# Editing a nanobody against archaeal ribosomal protein uL23

The binder covered a largely nonpolar surface of uL23, an archaeal protein of the large ribosomal subunit. Helices, strands and loops all contributed to this patch, which displayed tyrosine rings, aliphatic side chains, exposed backbone and a lysine.

Target sequence: MEPYEVLLYSLMTEKAVGMASSENKLTFAVSKIANKEEIATAVEKAYKVKVKGVVTQRTFKGLKKAIVKLDPQFSAEEIASRIGAF

Starting nanobody (VHH): EVQLQASGGGLVQPGGSLRLSCAASGITGIILIMSWYRQAPGKQREVVATINNIGLIYYQDSVEGRFTISRDMAKNTVYLQMNSLKPEDTAVYFCNARIYSDGPENYWGQGTQVTVSS

Backbone model:
Amino acid sequence: MEPYEVLLYSLMTEKAVGMASSENKLTFAVSKIANKEEIATAVEKAYKVKVKGVVTQRTFKGLKKAIVKLDPQFSAEEIASRIGAF
Amino acid sequence: EVQLQASGGGLVQPGGSLRLSCAASGITGIILIMSWYRQAPGKQREVVATINNIGLIYYQDSVEGRFTISRDMAKNTVYLQMNSLKPEDTAVYFCNARIYSDGPENYWGQGTQVTVSS
């Protein structure tokens, strides 16, 4: 799957934004057919980063939420800021 | 109801430029993806460029480097800047939006004719 098919939109709730700065995590709504490996690959390919872990949950009607932790050498806060500026 | 209004087509010489736009109205959900497709006579409709809600972009190989997709989030409008146009780019161009409300659905605009000839 291509990154644009996997990563649908970014959640910008106060909690999600806080996790970007405090825990180095990005939060996305993702394709519900995408598994954790596909989500990690999509994030790595889209933003040229390394992913340390992915947690998924079903929280939206027909959408899946993914919380993606980045390797410490990359900044989730910087990436979230670029997404929010779009 | 969701409506997509495409514009910007026309007749242009090879090497010329055109800018297509497609404005979405009547949105009752989240626009997940906006795309430009094209269909030349006797051929199947094909995707040209796609941009999703967070700005991730895809281009068909034959247009990459010449075409640029962008969007204005405030106006729910997608654009296709077409540079260095070639006769093989001649087609009817369609915009598509995949919108999520009670599930994902695709909506199509009317086509706009692009003709590249001397």

The structures and outcomes described here came from a computational model and remain plausible but unverified predictions. Residues are numbered sequentially along each chain, not by an antibody scheme.

At the start, the binder's CDR1 loop rested on target Y9. CDR2 spread across target Y4 and the region around L7, while CDR3 reached target K61 and L63. Each candidate was made by editing the baseline, the best design so far, and was compared with it.

## Candidate 1: I to Y at position 54, L to T at position 56

In CDR2, I54 lay against target L7, Y9, S10, F28 and I83, and L56 against target P3, Y4, L7 and A46. Replacing them with tyrosine and threonine was computed to be strongly unfavorable, and the baseline stayed. The model found no reliable binding arrangement. A ring may have crowded the first site, or the small, polar threonine may have underfilled the second.

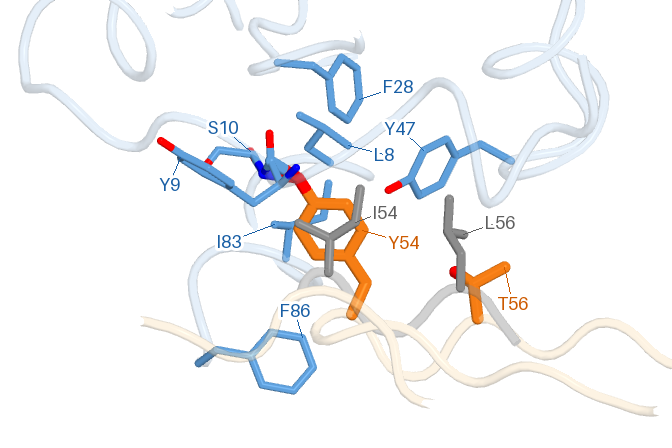
I to Y at 54 and L to T at 56 near target Y9, F28 and I83, with old side chains gray, new ones orange and target residues blue. Throughout, dashed lines are the polar contacts of just the one model drawn; the text counts only contacts that most of the models share.

## Candidate 2: I to L at position 54, Y to I at position 100

This candidate moved the branch point of I54, in its site by target L7 and F28. It also replaced Y100 in CDR3, which touched target K61 and L63 and hydrogen-bonded to the K61 backbone. The pair was expected to help and became the baseline.

L54 gained target L8 and gave up I83. I100 kept both neighbors without the hydrogen bond, and binder M73 left target F86. Aliphatic packing apparently sufficed at both edited sites, though neither edit could be credited alone.

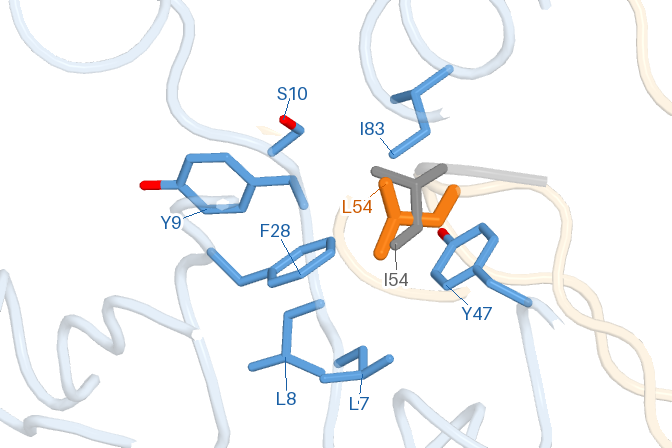
I to L at 54 among target L7, L8, Y9, S10 and F28.

## Candidate 3: L to F at position 56, S to E at position 101

L56 sat against target P3, Y4, L7 and A46, whereas S101 only grazed target K61. Together, the edits were expected to hurt considerably and were dropped.

F56 lost target P3, although E101 made a backbone hydrogen bond to target K61 and binder I33 settled against target Y4. The flat ring perhaps fitted less well than leucine, but the contacts hardly explained so large a penalty.

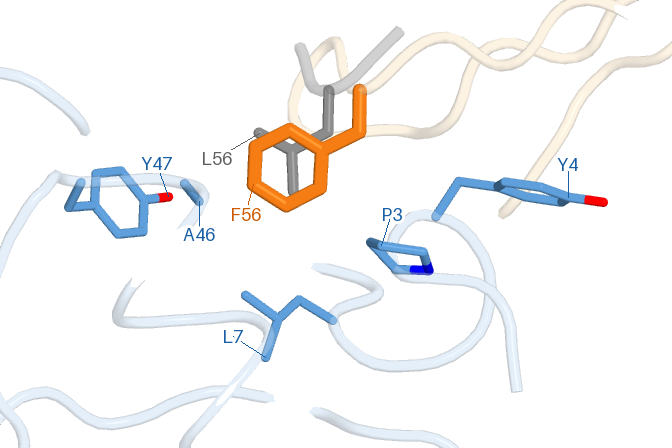
L to F at 56 beside target P3, Y4, L7 and A46.

## Candidate 4: T to I at position 50, I to K at position 100

T50 in CDR2 touched target Y4, and I100 touched target K61 and L63. The computed effect of these edits was roughly neutral, so the baseline was retained.

I50 still met target Y4, while K100 kept only L63, plausibly through its hydrocarbon stem. Binder M73 regained target F86 and binder L32 lost target L8. Either both sites were tolerant or the effects cancelled.

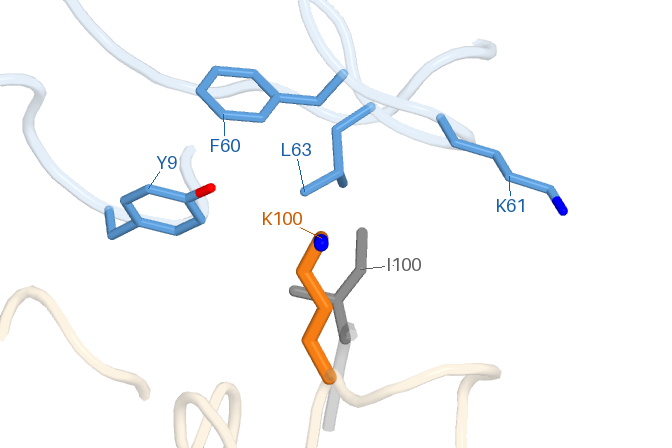
I to K at 100 near target K61 and L63.

## Candidate 5: I to M at position 30, I to R at position 33

Both edits fell in CDR1, where I30 leaned on target Y9 and I33 scarcely reached target Y4. The combination was computed to be favorable, and both were carried forward.

M30 remained on target Y9, and R33 now packed against Y4. Arginine's long chain and flat, charged tip suit an aromatic ring, which offered a possible reason for the gain, though the edit was not tested alone.

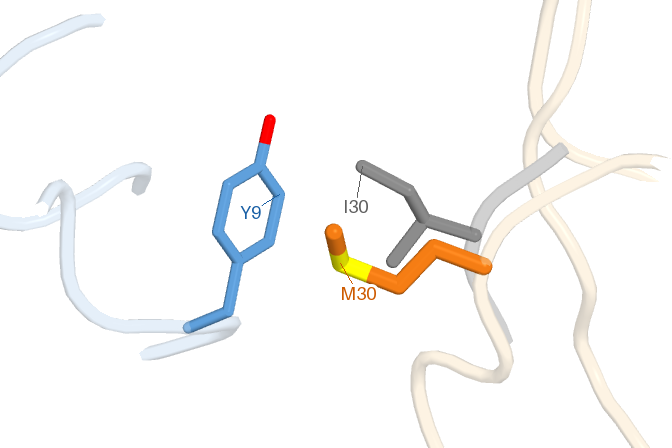
I to M at 30 beside target Y9.

## Candidate 6: I to T at position 51, I to V at position 100

I51 in CDR2 had contacted target F86 in the starting design, and I100 spanned target K61 and L63. Shortening both was expected to hurt, and the baseline stood.

T51 had no lasting target contact, and V100 kept only L63. Binder N52 and N53 lost their packing on target Y4 and Y9, while binder L54 and P104 picked up target I83 and G62. Since candidate 4 had lost the K61 contact at no net cost, a shifted CDR2 seemed the likelier cause.

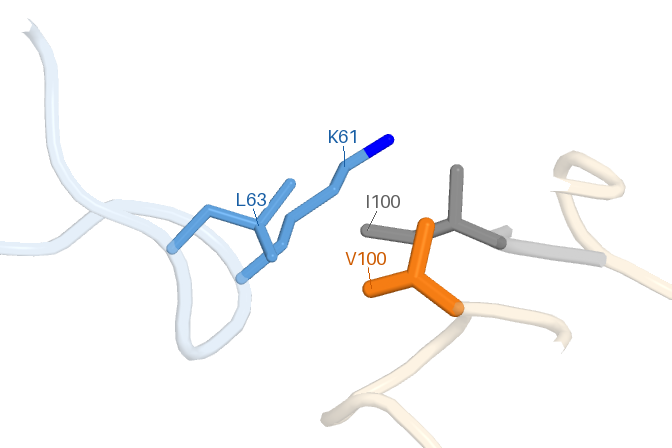
I to V at 100 near target K61 and L63.

## Candidate 7: N to I at position 53, L to V at position 54

N53 rested on target Y9, and its neighbor L54 touched target L7, L8, Y9, S10 and F28. The model computed this pair to be highly unfavorable, and it was discarded. No dependable pose emerged. Valine may have been too short for the site, and consecutive residues branched near the backbone may have strained the loop.

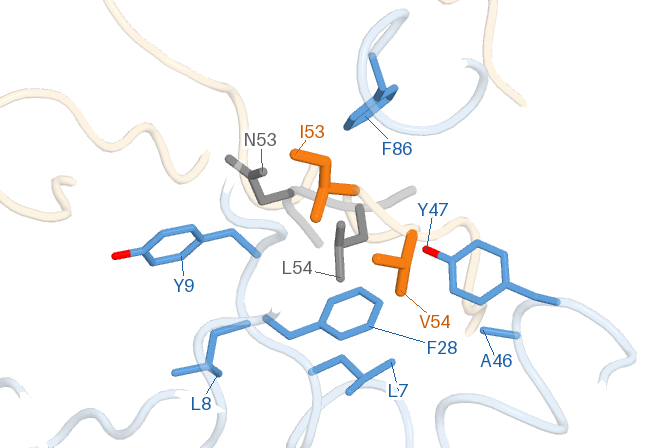
L to V at 54 and N to I at 53 near target L7, L8, Y9 and F28.

## Candidate 8: R to E at position 33, D to Y at position 102

R33 lay on target Y4, while D102, initially salt-bridged to target K61, now only brushed it. These edits were computed to be unfavorable and were not kept.

E33 hardly reached target Y4, Y102 merely skimmed target F60 and K61, and binder S101 lost a backbone hydrogen bond to K61. The shorter, negative glutamate was probably a poorer partner for the ring, and the new tyrosine offered little in return.

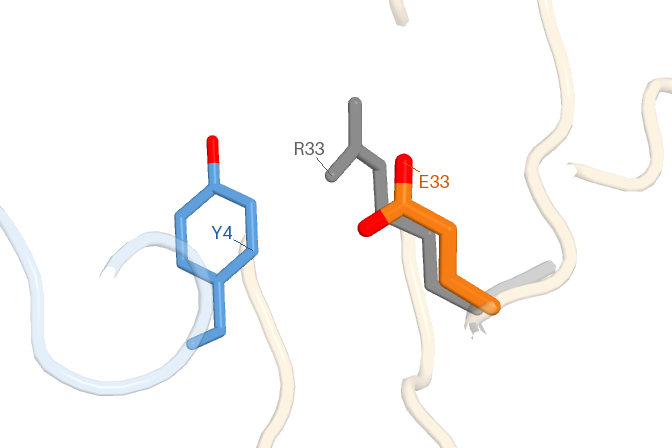
R to E at 33 beside target Y4.

## Candidate 9: M to I at position 30, I to L at position 100

M30, on target Y9, reverted to isoleucine, and I100, on target K61 and L63, became leucine. The change was expected to help, giving a new baseline that still carried R33 and L54.

I30 held target Y9 as before. L100 kept both neighbors and also reached Y9. Leucine branches farther from the backbone, which probably let it bridge these surfaces, although the accompanying reversion may have contributed.

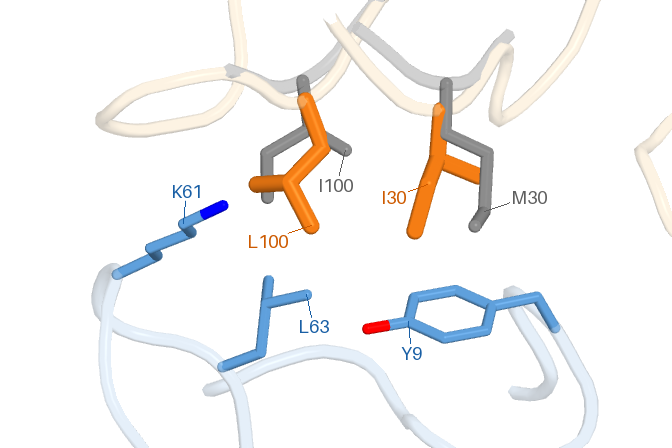
I to L at 100 and M to I at 30 with target Y9, K61 and L63.

## Candidate 10: N to S at position 52, G to L at position 103

N52 hydrogen-bonded to the backbone of target Y4 and L7 and packed against Y4. G103 in CDR3 made only glancing contact with target K61. The result was computed to be unfavorable, leaving the baseline unchanged.

S52 lost the hydrogen bonds and only grazed target Y4. L103 did pack on target K61, and binder L32 gained target L8, but these additions apparently could not replace the reach and bonding geometry of asparagine's amide.

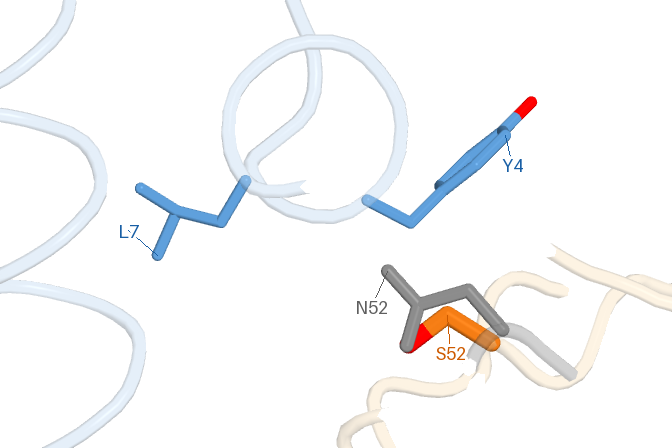
N to S at 52 beside target Y4 and L7.

## Candidate 11: L to G at position 32, Y to L at position 58

L32 in CDR1 packed on target Y9, and Y58 in CDR2 on target Y4. Editing both was expected to hurt badly, and the candidate was set aside. The model could not place the binder with confidence. Removing one side chain and one ring probably weakened the cover over both target tyrosines at once.

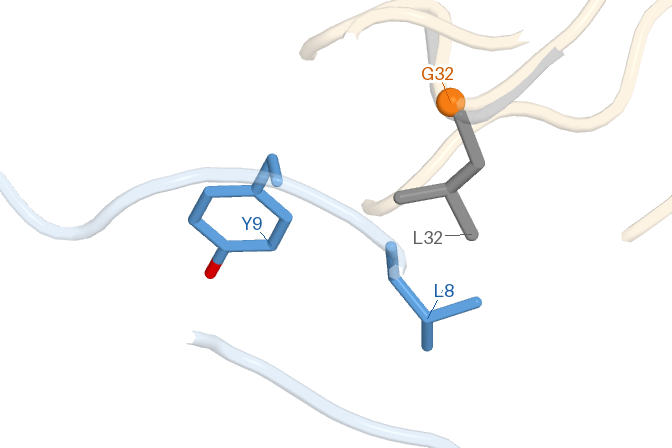
L to G at 32 near target L8 and Y9, with the variant laid onto the earlier pose.

## Candidate 12: I to R at position 31, L to K at position 54

I31 touched target F86, and L54 occupied the site lined by target L7 through S10 and F28. Introducing two positive charges was computed to be very unfavorable, so neither stayed. The binding arrangement became uncertain. Burying lysine among nonpolar groups is usually costly, though the arginine may also have mattered.

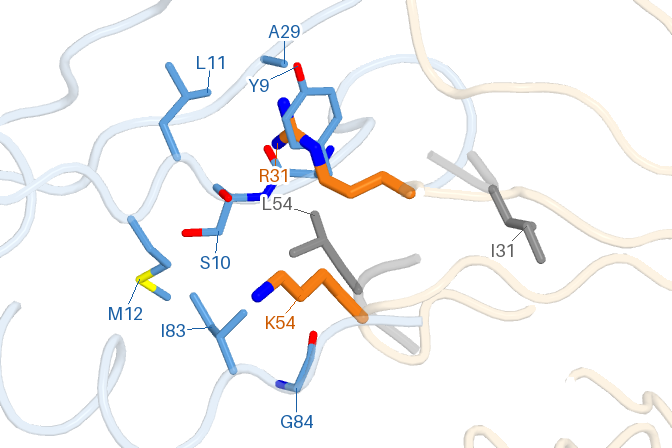
L to K at 54 and I to R at 31 near target Y9, S10, M12 and I83, with the variant laid onto the earlier pose.

## Candidate 13: L to R at position 32, L to N at position 56

L32 contacted target Y9, while L56 covered target P3, Y4, L7 and A46. These polar replacements were expected to hurt severely and were rejected. No convincing complex was predicted, plausibly because groups that prefer water now faced two nonpolar patches.

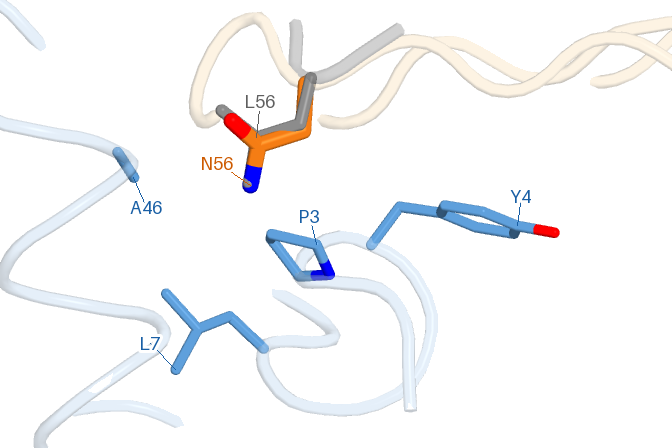
L to N at 56 near target P3, Y4, L7 and A46.

## Candidate 14: N to G at position 53, L to I at position 54

N53 lay on target Y9, and L54 on target L7 through S10 and F28. Removing the first side chain and reverting the second was computed to be strongly unfavorable, and the baseline held.

G53 left target Y9 and only brushed L8. I54 recovered its original contacts, trading target L8 for I83. Because isoleucine had been accommodated at the start, suspicion fell mainly on glycine, which removed packing and may have loosened the loop.

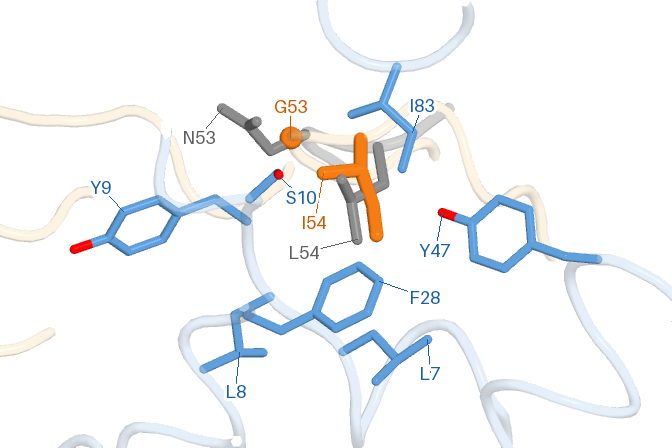
L to I at 54 and N to G at 53 with target L8, Y9, F28 and I83.

## Candidate 15: L to W at position 54, Y to V at position 58

Here L54, nestled against target L7 through S10 and F28, grew larger, while Y58, on target Y4, shrank. A large unfavorable effect was computed, and both edits were dropped. The model settled on no trustworthy pose. Tryptophan was probably too bulky for its site, and valine may have left target Y4 poorly covered.

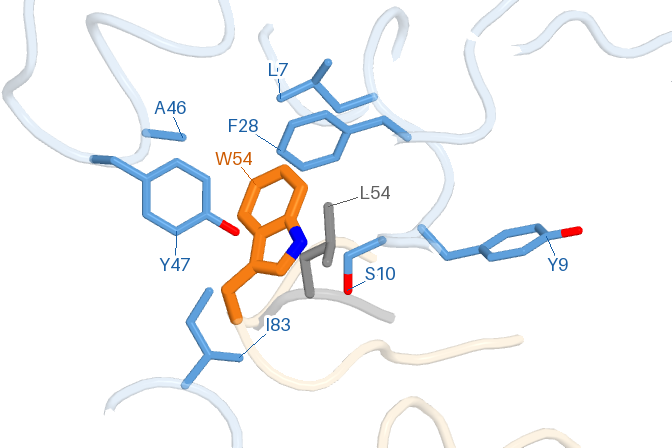
L to W at 54 among target L7, Y9, F28, Y47 and I83.

## Candidate 16: I to R at position 31, S to D at position 101

I31 packed on target F86, and S101 made a backbone hydrogen bond to target K61. The two edits were expected to hurt substantially and were not adopted.

R31 moved onto target Y9, and D101 hydrogen-bonded to that same tyrosine. Binder I30 and L32 lost Y9, and framework R71 lost target F86. The charged residues seemed to favor a shifted pose that sacrificed nonpolar packing.

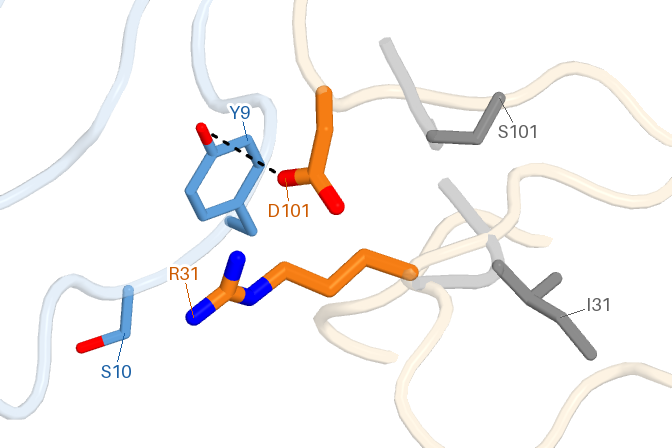
S to D at 101 and I to R at 31 near target Y9 and S10, with the old binder laid onto the new pose.

## Candidate 17: N to G at position 53, L to I at position 100

N53 touched target Y9, as did L100, which also contacted target K61 and L63. This pairing was computed to be markedly unfavorable, and the baseline remained.

G53 formed a backbone-to-backbone hydrogen bond with target L8, but neither edited residue now packed on Y9. Isoleucine at 100 had served in earlier baselines, so the large penalty shared with candidate 14 pointed toward the glycine, without isolating it.

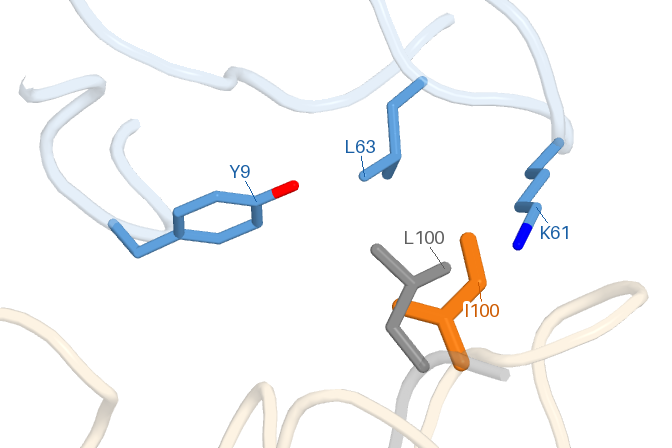
L to I at 100 beside target Y9, K61 and L63.

## The final design

Candidate 9 was the best overall. It differed from the start by I to R at position 33, I to L at position 54 and Y to L at position 100. It was computed to be far more favorable than the start, with a confidently modelled interface.

Final sequence: EVQLQASGGGLVQPGGSLRLSCAASGITGIILRMSWYRQAPGKQREVVATINNLGLIYYQDSVEGRFTISRDMAKNTVYLQMNSLKPEDTAVYFCNARILSDGPENYWGQGTQVTVSS

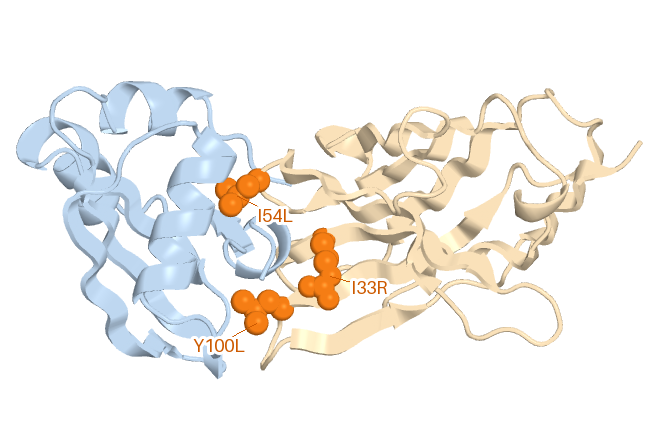
The whole final complex, with the target pale blue, the binder pale orange and side chains that differ from the start as orange spheres.

## What the target asked of a binder

The predictions favored close packing around two target tyrosines. Target Y9 was surrounded by binder I30, L32, N53, L54 and L100, and target Y4 by binder T50, N52, L56 and Y58. Binder I31 and framework R71 and M73 covered target F86.

Leucine was the preferred side chain at binder positions 54, 56 and 100, with 100 the most tolerant. Asparagine suited 52, where it bonded to the target backbone, and 53, where it packed on target Y9. Binder S101 added a backbone hydrogen bond to target K61. Arginine at 33 accompanied a gain, although it was not among the final design's steady contacts.

Because edits came in pairs, individual warnings remained inferences. The predictions disfavored aromatic, charged or shortened side chains at 54, polar or aromatic ones at 56, arginine at 31, glycine at 53, and the loss of L32 or Y58. New contacts at the edge did not make up for disturbing the central packing or the hydrogen bonds of N52.